A minibinder against an EthD domain-containing protein

The surface covered by the binder is part sheet and part helix. It belongs to an EthD domain-containing protein from Pseudomonadota, and combines an exposed strand with neighbouring helices that carry both hydrophobic and charged side chains. The binder is a helical chain of 71 residues. All structures and effects on binding described here come from computation, and none from measurement.

Target sequence: MRKRVIVAALMAWPLAAGAQTAAPEPRAEPVVVESYYRIRWGGMGEFMELYRRNHAPVLEAMQARGFITGIEIEQPFTHMAGDQRWDLRVTITYRDADAALGPEYGAAAEAEMDRLYTDVAGHTAEEARRFSLVEEHWDVVVEAAD

Starting binder: SSSELKRRILRLLAAATQIDDPEEADRVFSSPDWPALKRLLDGIPKPALIGNDMFRFAREKLEAYPEYAER

Modelled complex:
Amino acid sequence: MRKRVIVAALMAWPLAAGAQTAAPEPRAEPVVVESYYRIRWGGMGEFMELYRRNHAPVLEAMQARGFITGIEIEQPFTHMAGDQRWDLRVTITYRDADAALGPEYGAAAEAEMDRLYTDVAGHTAEEARRFSLVEEHWDVVVEAAD
Amino acid sequence: SSSELKRRILRLLAAATQIDDPEEADRVFSSPDWPALKRLLDGIPKPALIGNDMFRFAREKLEAYPEYAER
């Protein structure tokens, strides 16, 4: 990418190539997070119902707003046991690090929850139930290998 | 501009969700980026945590340790 000499007022005093950043302006890169859930024995059906009712619509709304650009929901086809067991993996692609960590995400998510769930106490109670079904949850930020 | 700080915070946040014992927790609390992560987590209103499982579970794991309040 060529250096950008965007500031016309500075054209009378051209910036030395070494004085301006030699690298192009960093472009926002997508952030991909794999969210893993190990669910209590026998709790998967209830967890999925609560997830679909009380959480997935919030993620879809955040996607519609452009904070999220991809949502994939997967479960193991083959059985997993022991410490490595996970029962659900949700892969979320955020637009960039600002979308993932910025205060705008929290504000937008709160607004979307207010729009989607007018019974705030009921939504809170059902999400608390969903959280109680989780034996373990962990997140891995991933990137392309080579 | 680069979101270098945000990438470091994201790495630490993901590590916090993976805490399994006190030694792992201490690595998070001892990170140079812990003050920035703590500020981020402390700034999230509790209703907004319900909308973000990564932040919700990371905070839950960290709050299990007294260092969260002390550091």

At the outset, the binder's first helix runs from target L101 to the strand around D139, its fourth meets the target helices bearing E110 and E127, and its fifth reaches target Y37, R130 and F131. Each variant is made from, and compared with, the template, meaning the best design up to that point. Substitutions are always in the binder.

The first variant combines I9M, A14V and M54F. In the template, I9 rests on target L101, A14 grazes target D139 and V141, and M54 lies against D139. The set is predicted to impair binding severely and is dropped. No reliable bound arrangement emerges. Added bulk near the strand may be responsible, but the three effects cannot be separated.

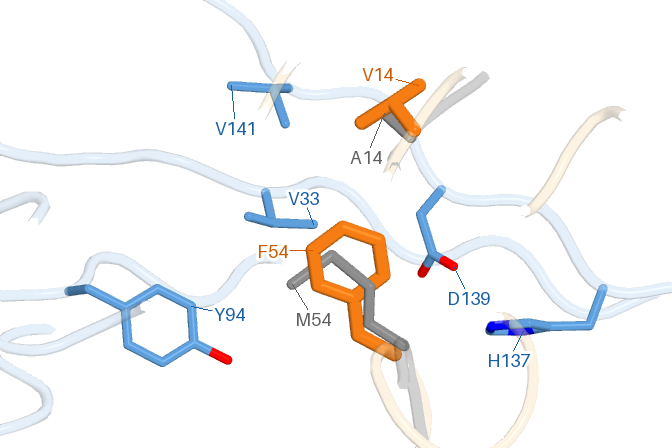
M54F and A14V near target H137, D139 and V141, with old side chains gray, new ones orange and target residues blue. Throughout, dashed lines are the polar contacts of just the one model drawn; a bond that most other predictions lack is treated as absent in the text.

Next come A14Y, T17H and F57W. Close to A14, binder T17 touches target W138 and hydrogen-bonds to the D139 backbone, while F57 sits among target F131, V134 and H137. The result is a large predicted loss, again without a credible complex. Every replacement is bigger than the original, so crowding is plausible, though no single substitution can be blamed.

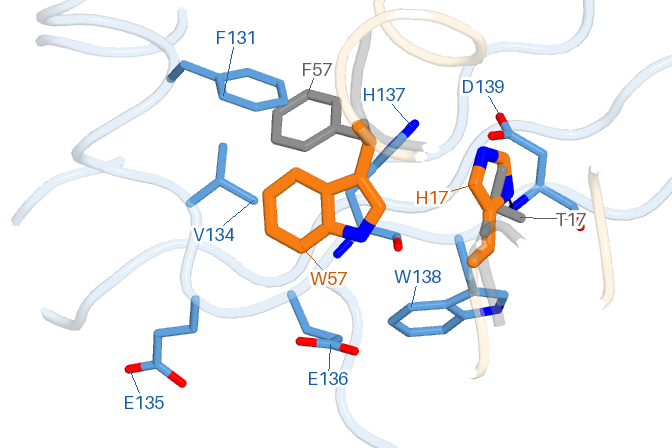
F57W and T17H beside target F131, V134 and the stretch from E135 to D139.

D20R changes a loop aspartate that lies near another acid, target E136. It is predicted to improve binding, and the variant becomes the template. The arginine finds no lasting partner, so the benefit probably comes from relief of charge repulsion.

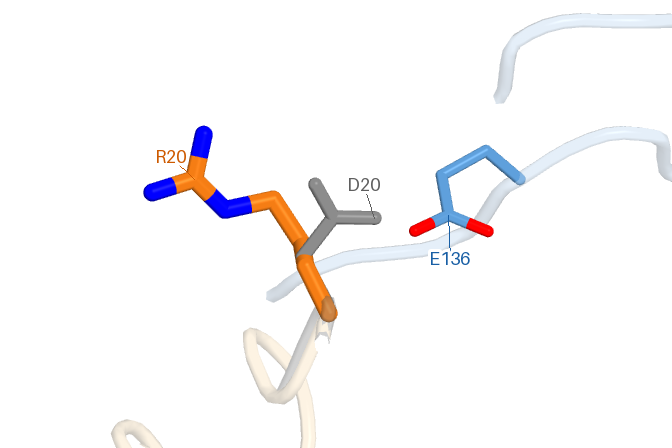
D20R with target E136.

R7H replaces a first-helix arginine that only brushes target E29. Predicted binding is essentially unchanged, and the template keeps R7. The histidine makes equally faint contact with target V31 and A97, as might be expected at the rim of an interface.

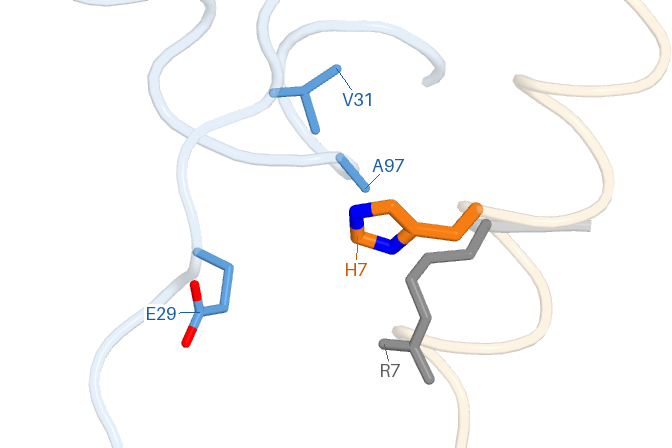
R7H with target E29, V31 and A97.

Another variant joins A14V, I50V and D53V. A14 is at the edge of the target strand, and I50 leans on target M113, T124 and E127. D53 lies by target H55, hydrogen-bonds to Y37 and forms a salt bridge with R130. Together the substitutions are expected to hurt badly and are discarded. The binder has no dependable placement. Valine cannot supply the aspartate's polar bonds, but the other two changes could also contribute.

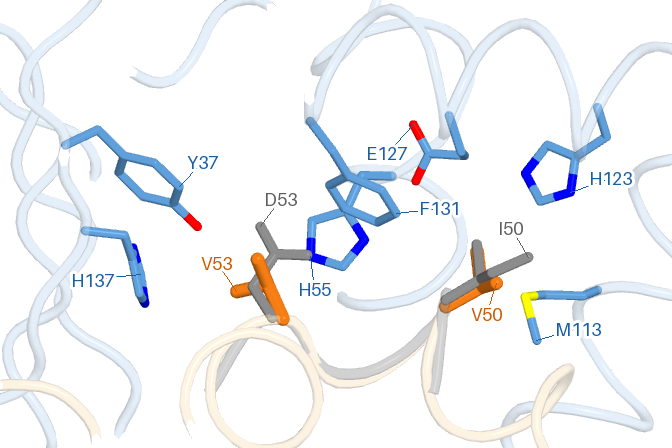
D53V and I50V, superimposed on the earlier design's pose, near target Y37, H55, M113 and E127.

D53L alone alters the aspartate that links target Y37, H55 and R130. A large loss is predicted. Leucine still touches Y37 but makes neither the hydrogen bond nor the salt bridge, and binder K61 loses its own bridge to target E136. A hydrophobic group seems a poor match for this polar site.

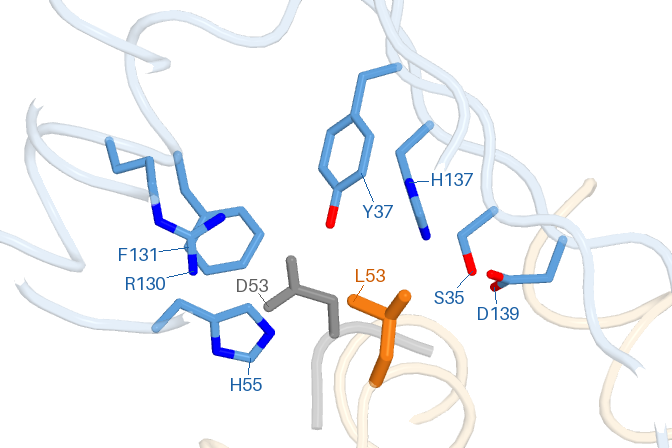
D53L among target Y37, H55, R130 and F131.

P47R replaces a fourth-helix proline that just reaches target E110 and M113. This brings a predicted gain and is carried forward. The arginine lies along target E110, M113 and V120 and forms a salt bridge with D114, while binder P45 and A48 also meet E110. Its long aliphatic stem and charged tip appear to suit a patch where hydrophobic residues adjoin acids.

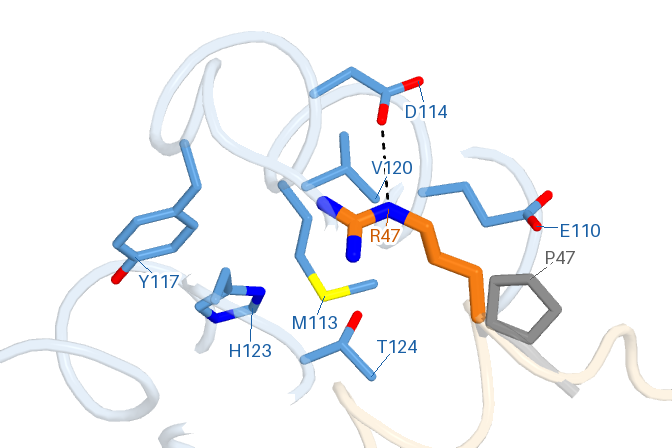
P47R with target E110, M113, D114 and V120.

K6Y, I50R and F55L are then made together. K6 touches target A97 and L101 and pairs with D98, I50 contacts target M113, T124 and E127, and F55 rests on L101. The combination is predicted to impair binding greatly and is not kept. Y6 adds contact with target G102 but has no salt bridge, R50 hardly reaches M113, and L55 has no stable partner. Weaker hydrophobic packing may explain the result, although each substitution's share is unknown.

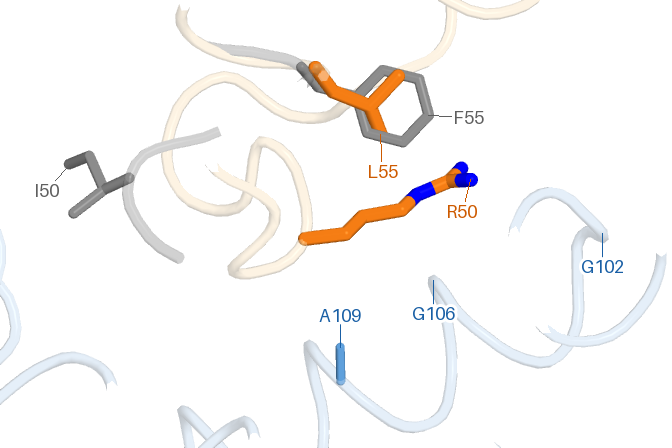
I50R and F55L, with the old binder superimposed on the new pose, near target G102, G106 and A109.

I50R by itself tests the isoleucine lying across target M113, T124 and E127. It is expected to hurt, though by less than the preceding combination. Arginine hydrogen-bonds to T124 but gives up M113 and E127, forming no salt bridge with that acid. The new bond apparently does not repay the lost fit of a compact hydrophobic side chain.

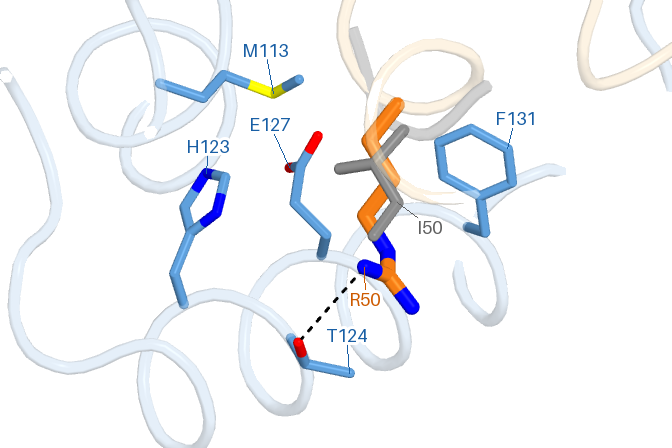
I50R with target M113, T124 and E127.

L10Y enlarges a first-helix leucine that sits against target V31 and L101. The predicted loss is large. Tyrosine keeps those neighbours and adds target V33, A100 and V141, yet binder A48, I50 and N52 lose contacts with target E110, M113 and Y105, respectively. The ring may wedge the binder out of position, so that more local contact makes a poorer overall fit.

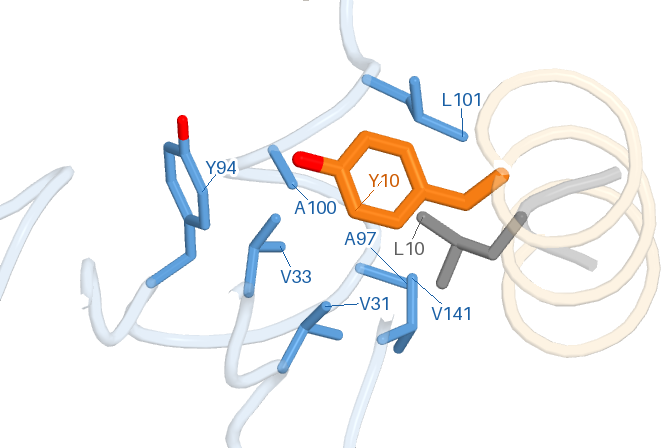
L10Y among target V31, V33, A100, L101 and V141.

L40P falls in the third helix, where the leucine also touches target L101. It is predicted to impair binding, and L40 stays. Proline makes no persistent contact with the target. Lacking a backbone amide hydrogen, it may also disturb the helix.

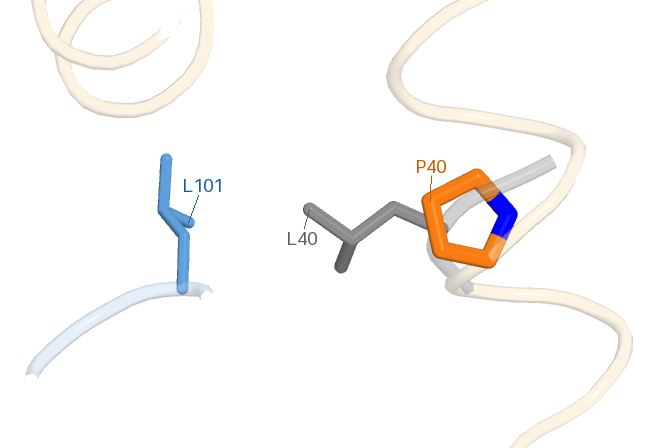
L40P with target L101.

I9F puts an aromatic ring in place of the isoleucine bordering target L101. Neither gain nor loss is predicted, so I9 is retained. Phenylalanine takes over the contact, while binder K6 slips off L101. Either hydrophobic shape seems to serve.

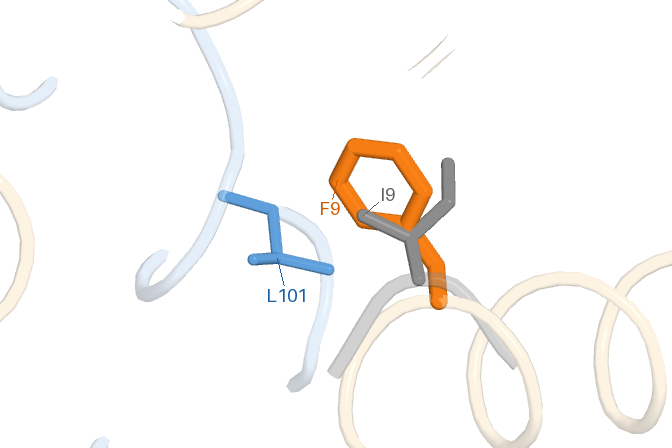
I9F with target L101.

K6E reverses the charge of the lysine that touches target A97 and L101 and pairs with D98. Binding is expected to stay about the same, and the template stands. Glutamate keeps the A97 and L101 contacts while placing its negative charge near D98. The original salt bridge probably contributes little, perhaps because water screens it.

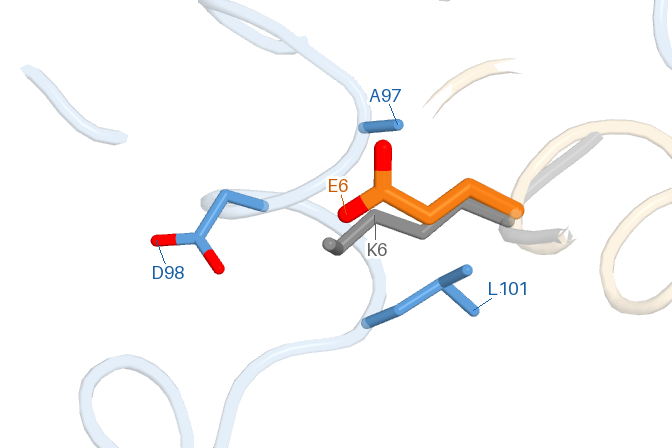
K6E with target A97, D98 and L101.

R47F exchanges the arginine that spans target E110, M113 and V120 and pairs with D114. This is expected to hurt greatly. Phenylalanine finds no consistent contact, and binder L40, P45 and A48 lose contacts too. Since proline and phenylalanine both fare worse than arginine, the position appears to need reach and positive charge more than bulk.

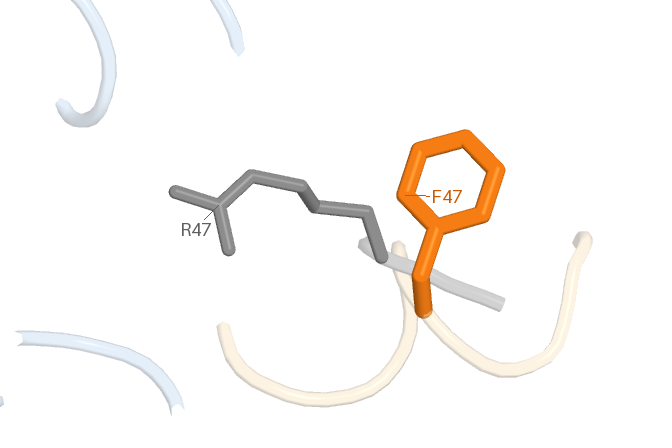
R47F, with the old binder superimposed on the new pose and no target residue near enough to draw.

D53N swaps an acid for its amide at the position that touches target H55 and bonds to Y37 and R130. Binding is predicted to be severely impaired. Asparagine preserves the Y37 hydrogen bond and touches target F131, but the R130 salt bridge is gone. Because the shape scarcely changes, this points to the negative charge as essential, in agreement with D53L.

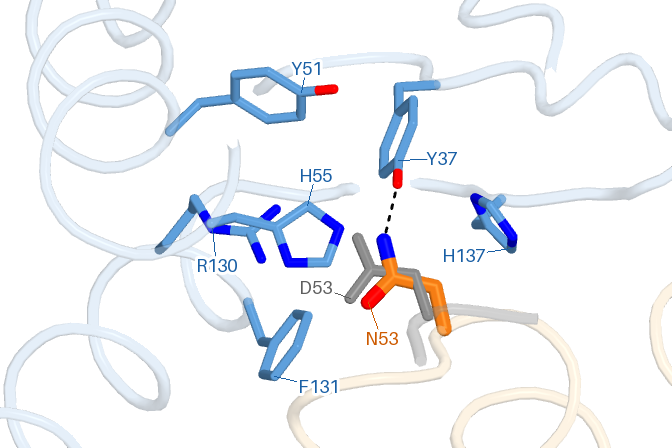
D53N among target Y37, H55, R130 and F131.

R7A, A48L and R56Y form another combination. In the current template R7 pairs with target E143, A48 touches target G106 and E110, and R56 lies on target F131. The set is predicted to improve binding and is adopted. A7 only skims target A97, L48 extends its contacts to target A109, and Y56 remains on F131. Binder R11 and A14 also settle against target V141 and D139. Leucine may cover the small helix residues better, and tyrosine may suit an aromatic neighbour, but no substitution can be credited individually.

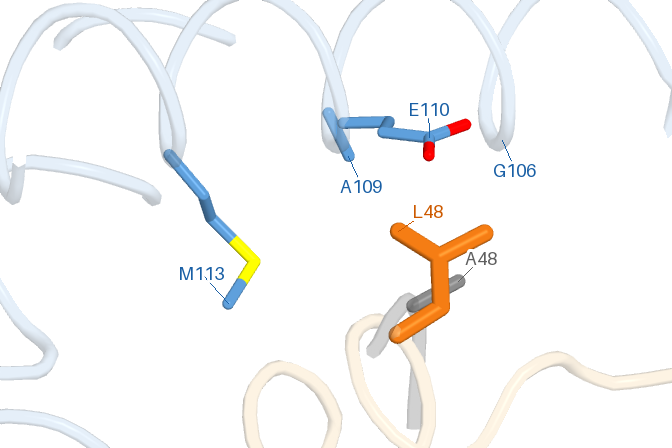
A48L with target G106, A109, E110 and M113.

This variant is the best overall. It carries R7A, D20R, P47R, A48L and R56Y, and is predicted to bind far better than the starting design, with a confidently modelled interface.

Final binder: SSSELKARILRLLAAATQIRDPEEADRVFSSPDWPALKRLLDGIPKRLLIGNDMFYFAREKLEAYPEYAER

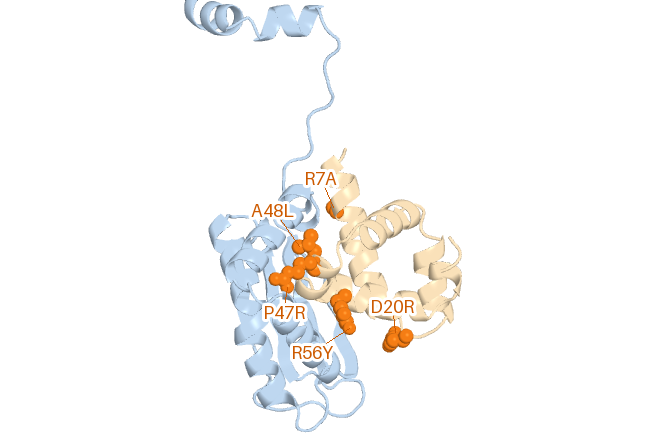
The final complex, with the target pale blue, the binder pale orange and side chains that differ from the start as orange spheres.

The predictions favor two charged anchors in the binder: an aspartate at 53 for target R130 and Y37, and an arginine at 47 that crosses target M113 and V120 to reach D114. Around them they favor fitted hydrophobic side chains, with leucines at 10 and 40 against target L101 and isoleucine at 50 against target M113 and T124. Binder L48 and Y56 are supported only as part of a combination. Binder T17, Q18, F57 and K61 hold the target's strand region in the final model, though none is varied alone. Positions 6, 7 and 9 tolerate the single changes tried.

The features to avoid are an acid at binder position 20 beside target E136, a neutral residue at 53, phenylalanine or proline at 47, arginine at 50, proline at 40 and a ring as large as tyrosine at 10. Enlarging several side chains along the target strand at once is also disfavored in these predictions.